The target is an SH3 domain-containing protein from Hyphomicrobiales.

Target sequence: MIDRTVILWLFAMAWVFFASMPPSMAAEFRVLPVDEAAKDASLVTFRGKLLDAIARRDLDYVVGQASSDIKLSFGGSYGQKDFRKSLTLSAQDLADEYKHRAAEMREGYWDALEEVFRMGGQFTAADTFEAPYTWTAKLPQDADPYTTYLVITKDAPLRDRPSKYGAVISSLSYDIVTGIEGGEGTKFQKVKLASGAQGFVHEDHLRSSIDYRARLQKRNGKWTITLFISGD

Starting nanobody, numbered sequentially along the chain: QGQLVESGGGLVQPGGSLRLSCADAGSTSDIILMAWYRQAPGKERELVARIIGGGRPEYADFVKGRFTISRDNAKSTLYLQMNSLKPEDTAMYYCARLDRDGRIFRFYWGQGTRVTVSA

The predicted pose of the binder on its target:
Amino acid sequence: MIDRTVILWLFAMAWVFFASMPPSMAAEFRVLPVDEAAKDASLVTFRGKLLDAIARRDLDYVVGQASSDIKLSFGGSYGQKDFRKSLTLSAQDLADEYKHRAAEMREGYWDALEEVFRMGGQFTAADTFEAPYTWTAKLPQDADPYTTYLVITKDAPLRDRPSKYGAVISSLSYDIVTGIEGGEGTKFQKVKLASGAQGFVHEDHLRSSIDYRARLQKRNGKWTITLFISGD
Amino acid sequence: QGQLVESGGGLVQPGGSLRLSCADAGSTSDIILMAWYRQAPGKERELVARIIGGGRPEYADFVKGRFTISRDNAKSTLYLQMNSLKPEDTAMYYCARLDRDGRIFRFYWGQGTRVTVSA
């Protein structure tokens, strides 16, 4: 009697405990979108006007919203002059073998700026807003930021080949994944999941943890862009 | 896309020194970092040292101050000064560059230079 009752109780406890483990144990490897901008209406207004100007490629307005000490990516670039130079990149700024890429690189810079301000973010101080939501995300302790990607969409296909015709192995939604060698010459990145599974994800679903990010700061009641960099 | 060309490998006795060089011809993209990796026979490729934007070096734990990574921007050349070499440093050494290409950050690799440390 006692042995049967104890066994059934322990077995039921094990089944209940095991069966009640939430799927959220896997969610510690996910970063969900967040946008805290509504906490300050003046930021919502500033960002909205900035996005409208970016869509029009309104160079003078966009540069005018940068602080005089705006920090820019790689090479020690800073200030409104360097920001304008990046937004107006032309073939004469490039080595001969890369001059054909000038328009692509210039438009990519504008697109990166727009994307940062469309991807939410968080206040890190009352007067400081950092974007996109992927920049301030907590990554796993052992993650190397230079090989870490965040999935930025729901139901992104994980494929067995670096092609839209590759078989779908599983789907990813806001997962943190590690980039590994594979997919060179394509728009697909080979990734390793926290589970150890591997496959290919189209770049449209990914954002590197070190991709472009921006800081907005309110100084004397006025918002400006004080940082827009990638890498580091 | 630029081409990475390593040199400076060779045979050296334990305790000796080598200086590896990596010429990075033609790179015009947003370089995120440059690095040295190594691969011993039958082992996975492993990071040795990397130099991140702004010139900040980072080293694998096993380096323990024995190696120094540097970059001469004017010559587009990455260096690895290797001192106090040990037999376990025997490997093929690869130069790598991490570039931003759209939303994907890709490593580009050289062909490698062999380092052999033996009595």

All structures and binding effects described here are computed, not measured.

Round 1 changes the binder's T to F at position 28, in CDR1. According to the structural model, this leaves binding about the same. T28 rests against the target's Y98, whereas F28 finds no lasting partner. The binder's S27 takes over the packing on Y98, and its G26 loses a backbone hydrogen bond to that residue. The gain and losses may roughly cancel, and T28 stays.

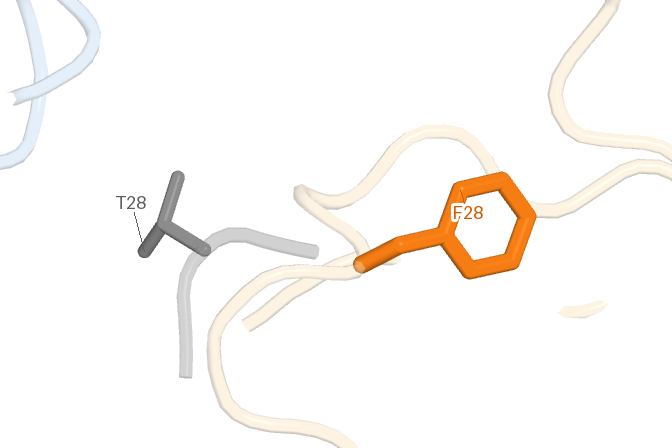
T to F at position 28, with the old binder laid onto the new pose, the old side chain gray and the new one orange; target residues, blue in close-ups, are too distant to appear. Each close-up shows one of several predicted models, with close polar atoms joined by dashes; the text goes by what most predictions agree on, which may be fewer bonds.

Round 2 substitutes R to Q at position 106, in CDR3, which seems to hurt predicted binding. R106 hydrogen-bonds to the backbone of the target's G183, T186 and F188. Q106 instead lies against the target's E184 and bonds to it, while the pose shifts and CDR1 loses contacts with the target's Y98 and G231. Glutamine is shorter and has fewer hydrogen-bond donors, so it probably cannot span this loop as arginine does. R106 is kept.

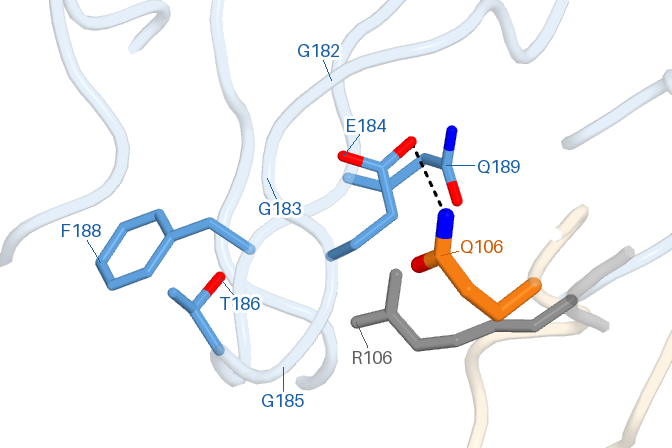
R to Q at position 106, with target residues including G183, E184, T186 and F188.

In round 3, CDR3 is altered by D to R at position 101, I to H at 104, F to H at 105 and F to Q at 107. The binder's predicted grip loosens greatly, and no reliable pose emerges. D101 and F107 only graze the target, but I104 fits against its K187, F188, Q189 and E203, and F105 against its S208, I210 and D211. Polar histidines may replace that packing poorly, though no single substitution can be blamed. The set is dropped.

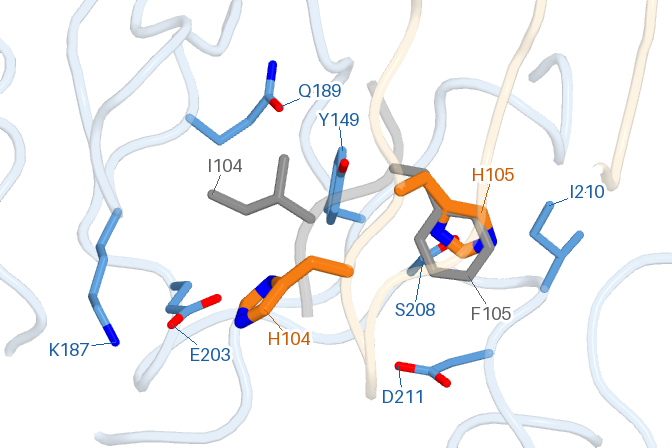
I to H at position 104 and F to H at 105, laid onto the earlier pose beside the target's K187, Q189, E203 and I210.

Round 4 tests I to R at position 104 alone, and computed binding is sharply diminished. The model can no longer place the binder with confidence. Although the target's acidic E203 is nearby, this site seems to suit a compact hydrophobic side chain better than a long charged one. I104 remains.

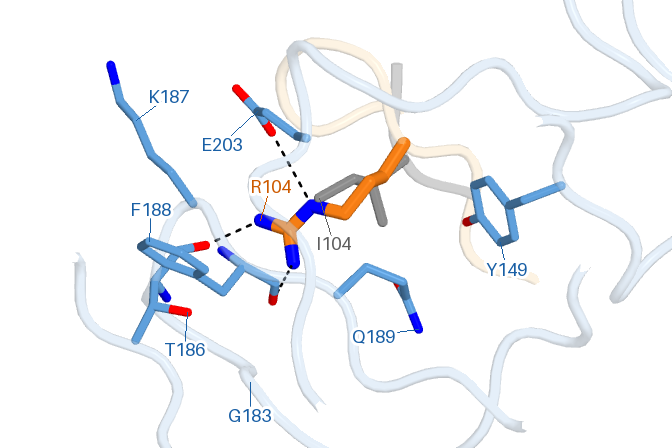
I to R at position 104, with the target's K187, F188, Q189 and E203.

Round 5 combines S to V at position 29, R to L at 103, I to T at 104 and R to S at 106. According to the model, binding decreases greatly, with no dependable pose. S29 has no stable contact to lose, but R103 forms a salt bridge with the target's E115 and hydrogen-bonds to the backbone of its D204. A leucine side chain can do neither, and shrinking positions 104 and 106 probably adds to the damage. None of these is carried forward.

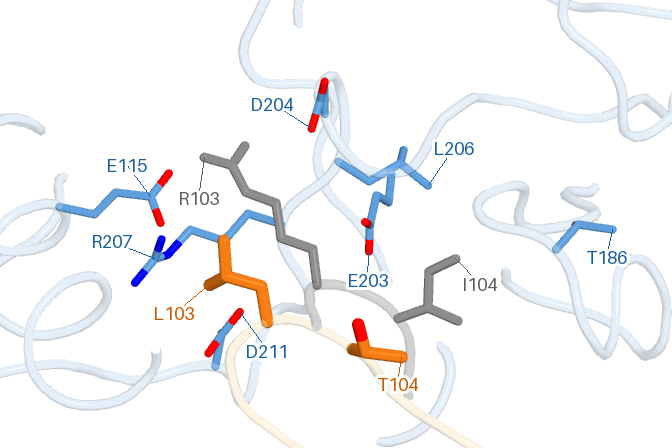
R to L at position 103 and I to T at 104, laid onto the earlier pose near the target's E115, E203 and D204.

Round 6 brings R to Y at positions 100 and 103, F to I at 105 and R to H at 106. Together they seem to hurt predicted binding badly, leaving the pose unresolved. In the best design so far, R100 pairs with the target's D211 and leans on its Y212. Removing three arginines from a loop that faces acidic side chains and backbone carbonyls is a likely cause, and the starting design stands.

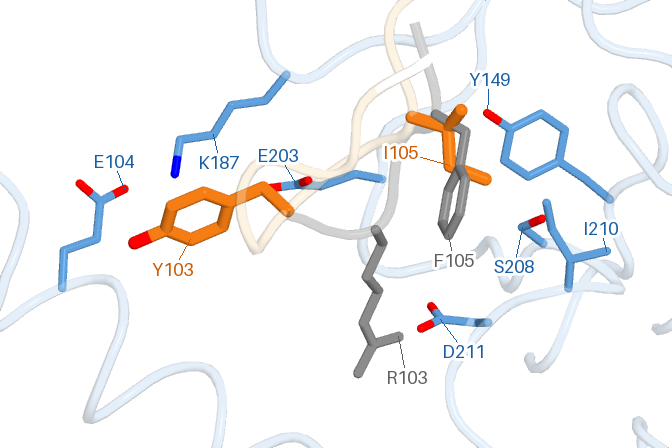
R to Y at position 103 and F to I at 105, laid onto the earlier pose with the target's Y149, E203, I210 and D211.

In round 7, the binder receives R to K at position 50, G to H at 53, R to A at 100 and G to D at 102. Its modelled grip is much looser, and its placement becomes uncertain. In CDR2, R50 forms a salt bridge with the target's D144 and lies against its Y146, while G53 just brushes its F74. Lysine keeps the charge but may not fit as well. In CDR3, alanine cannot pair with the target's D211, and D102 would put an acid near its E203. Any of these could contribute, and all are discarded.

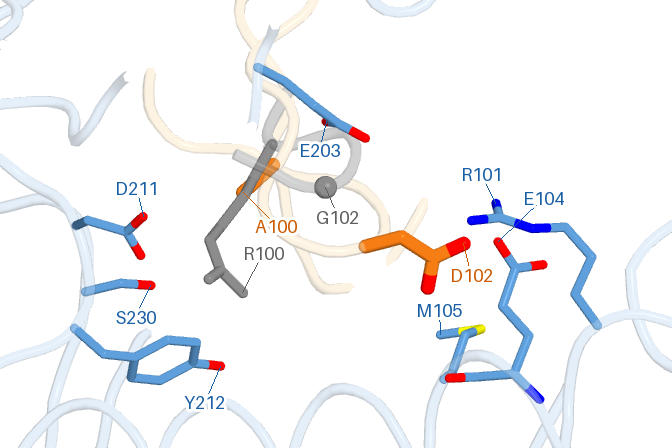
G to D at position 102 and R to A at 100, laid onto the earlier pose by the target's E203, D211 and Y212.

Round 8 makes the substitution T to Y at position 28, and predicted binding is enhanced. Like threonine, Y28 sits against the target's Y98, presumably with a broader surface. A ring alone does not explain the gain, since phenylalanine brings none. The hydroxyl may help seat the side chain, although the contacts show no new hydrogen bond. This variant becomes the best design so far.

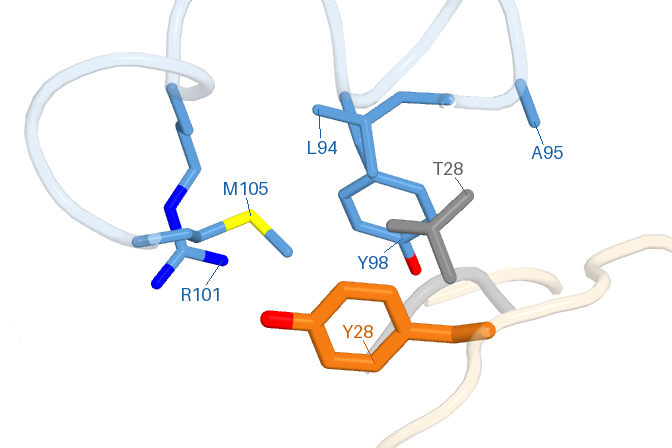
T to Y at position 28, with the target's L94, A95, Y98, R101 and M105.

Round 9 applies Y to I at position 28, I to H at 104, F to N at 105 and R to T at 106. The structural model indicates a large decrease in binding and offers no trustworthy pose. The variant gives up the ring against the target's Y98, the hydrophobic pair in CDR3 and the arginine that holds the target's loop around G183. These losses probably compound, and the round 8 design is retained.

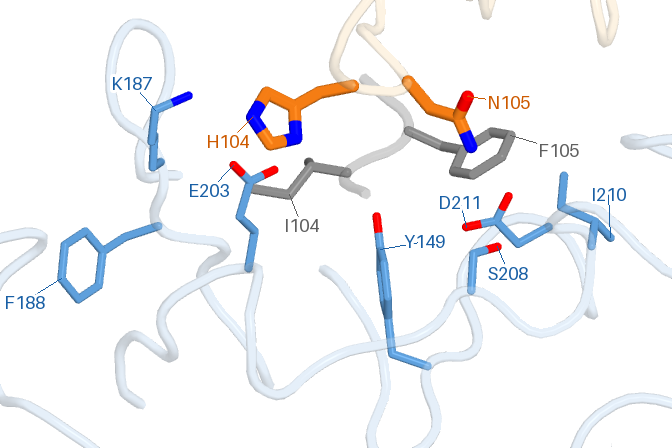
F to N at position 105 and I to H at 104, laid onto the earlier pose among the target's Y149, F188, E203 and I210.

Round 10 introduces S to L at position 29, I to T at 52, D to E at 101 and G to R at 102, a set that seems to help predicted binding. Where G102 hardly reaches the target's E203, R102 lies against it and forms salt bridges with both E203 and D204. L29 and E101 make only glancing contact. T52 gives up most of isoleucine's packing on the target's Y146 and D232, and the binder's R103 loses a backbone hydrogen bond to E203. The new charge pairing is a plausible source of the gain, but it is not tested alone. All four substitutions join Y28 in the best design so far.

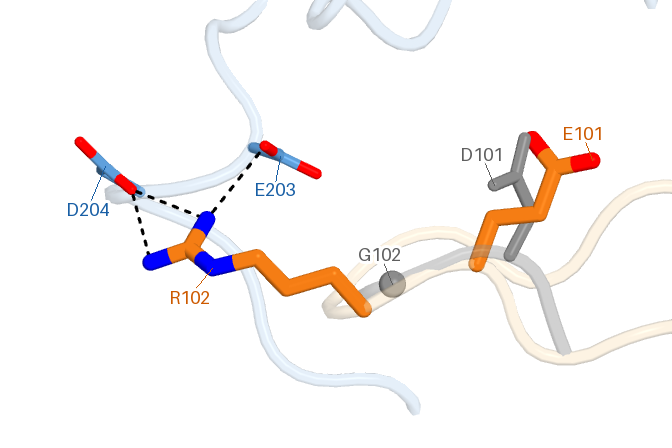
G to R at position 102 and D to E at 101, with the target's E203 and D204.

In round 11, this updated binder is altered by I to R at position 104. Its predicted grip is loosened, though this time a pose is found. R104 forms a salt bridge with the target's E203 and bonds to the backbone of its T186 and F188. Meanwhile, the binder's R106 loses its bonds to the target's G183 and F188. The two arginines may compete for the same backbone, so a new contact has to be weighed against those it displaces. I104 is kept.

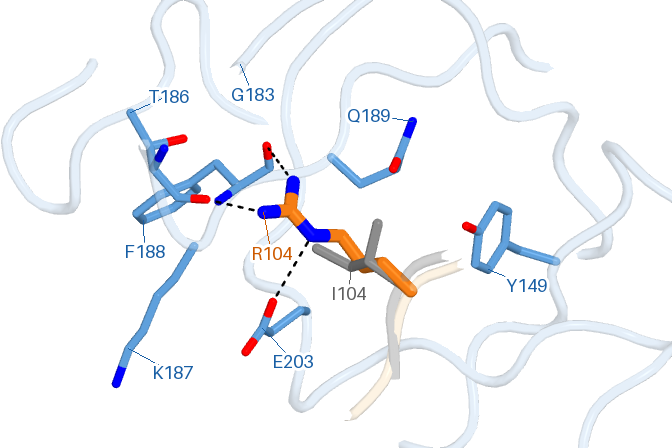
I to R at position 104, with the target's G183, T186, F188 and E203.

Round 12 carries Y to F at position 28, D to G at 30, I to R at 104 and F to V at 105; computed binding is diminished. F28 loses tyrosine's contacts with the target's Y98 and R101, and position 30 has no steady partner either way. V105 keeps the backbone hydrogen bond to the target's Y149 but no longer reaches its I210. In a shifted pose, R104 pairs with the target's D204 while the binder's R102 loses that bridge, again suggesting competition. The set is not adopted.

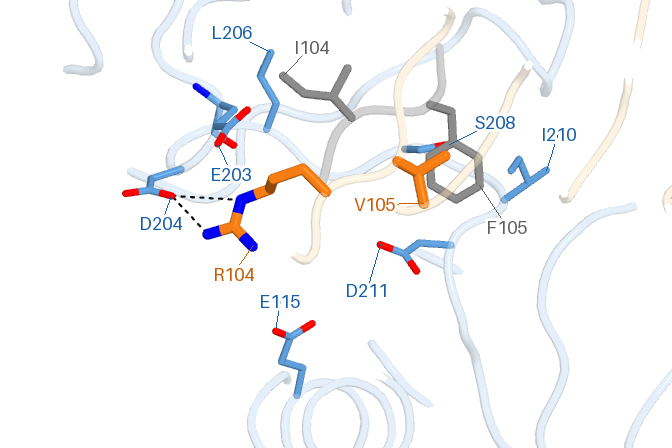
I to R at position 104 and F to V at 105, with the target's E203, D204, S208, I210 and D211.

Round 13 changes D to I at position 30, R to Q at 97, R to S at 100 and R to F at 103. According to the model, binding falls steeply and no convincing pose remains. D30 and R97 make little contact, so the likelier cause is the removal of the salt bridges from R100 and R103 to the target's D211 and E115. The best design so far is unchanged.

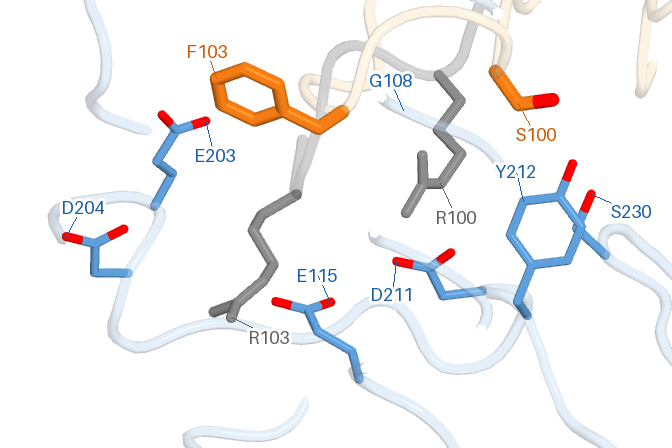
R to F at position 103 and R to S at 100, laid onto the earlier pose with the target's E115, D204, D211 and Y212.

Round 14 substitutes R to L at position 100, which seems to hurt predicted binding severely. The binder cannot be reliably placed. Leucine might still touch the target's Y212, but it cannot pair with D211, which suggests that this salt bridge is an anchor. Losing R100 could therefore account for much of the decline in rounds 6, 7 and 13. The arginine stays.

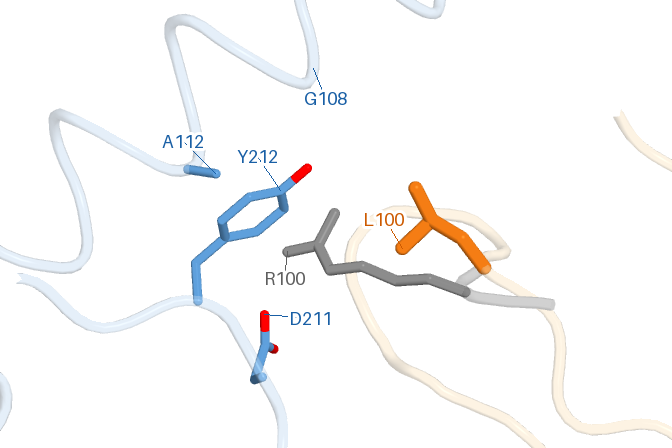
R to L at position 100, with the target's G108, A112, D211 and Y212.

The overall best is the round 10 design, carrying T to Y at position 28, S to L at 29, I to T at 52, D to E at 101 and G to R at 102. It is predicted to bind far better than the start, with moderate confidence in its modelled interface.

Final sequence: QGQLVESGGGLVQPGGSLRLSCADAGSYLDIILMAWYRQAPGKERELVARITGGGRPEYADFVKGRFTISRDNAKSTLYLQMNSLKPEDTAMYYCARLDRERRIFRFYWGQGTRVTVSA

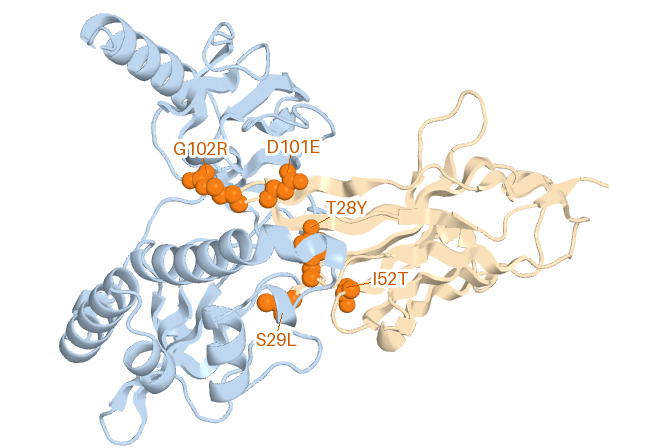
The whole final complex, with the target pale blue, the binder pale orange and the side chains that differ from the start as orange spheres.

For this target, the predictions favor a CDR3 with well-placed arginines around a hydrophobic pair. Single substitutions support R100 against the target's D211, R106 against the backbone of its G183, T186 and F188, and compact I104 against its F188, Q189 and E203. Evidence from combined substitutions also points to R102 beside the target's E203 and D204, R103 beside its E115, and aromatic F105 on its I210.

In CDR1, the predictions favor tyrosine at position 28, against the target's Y98. The binder's I32, L33, R50 and L98 gather around the target's Y146, and its R45 and W109 engage the target's E181, though none of these is tested alone. The changes to avoid are stripping the contacting arginines from CDR3, making the pair at 104 and 105 smaller or more polar, and adding an arginine at 104, where it appears to displace its neighbors' contacts.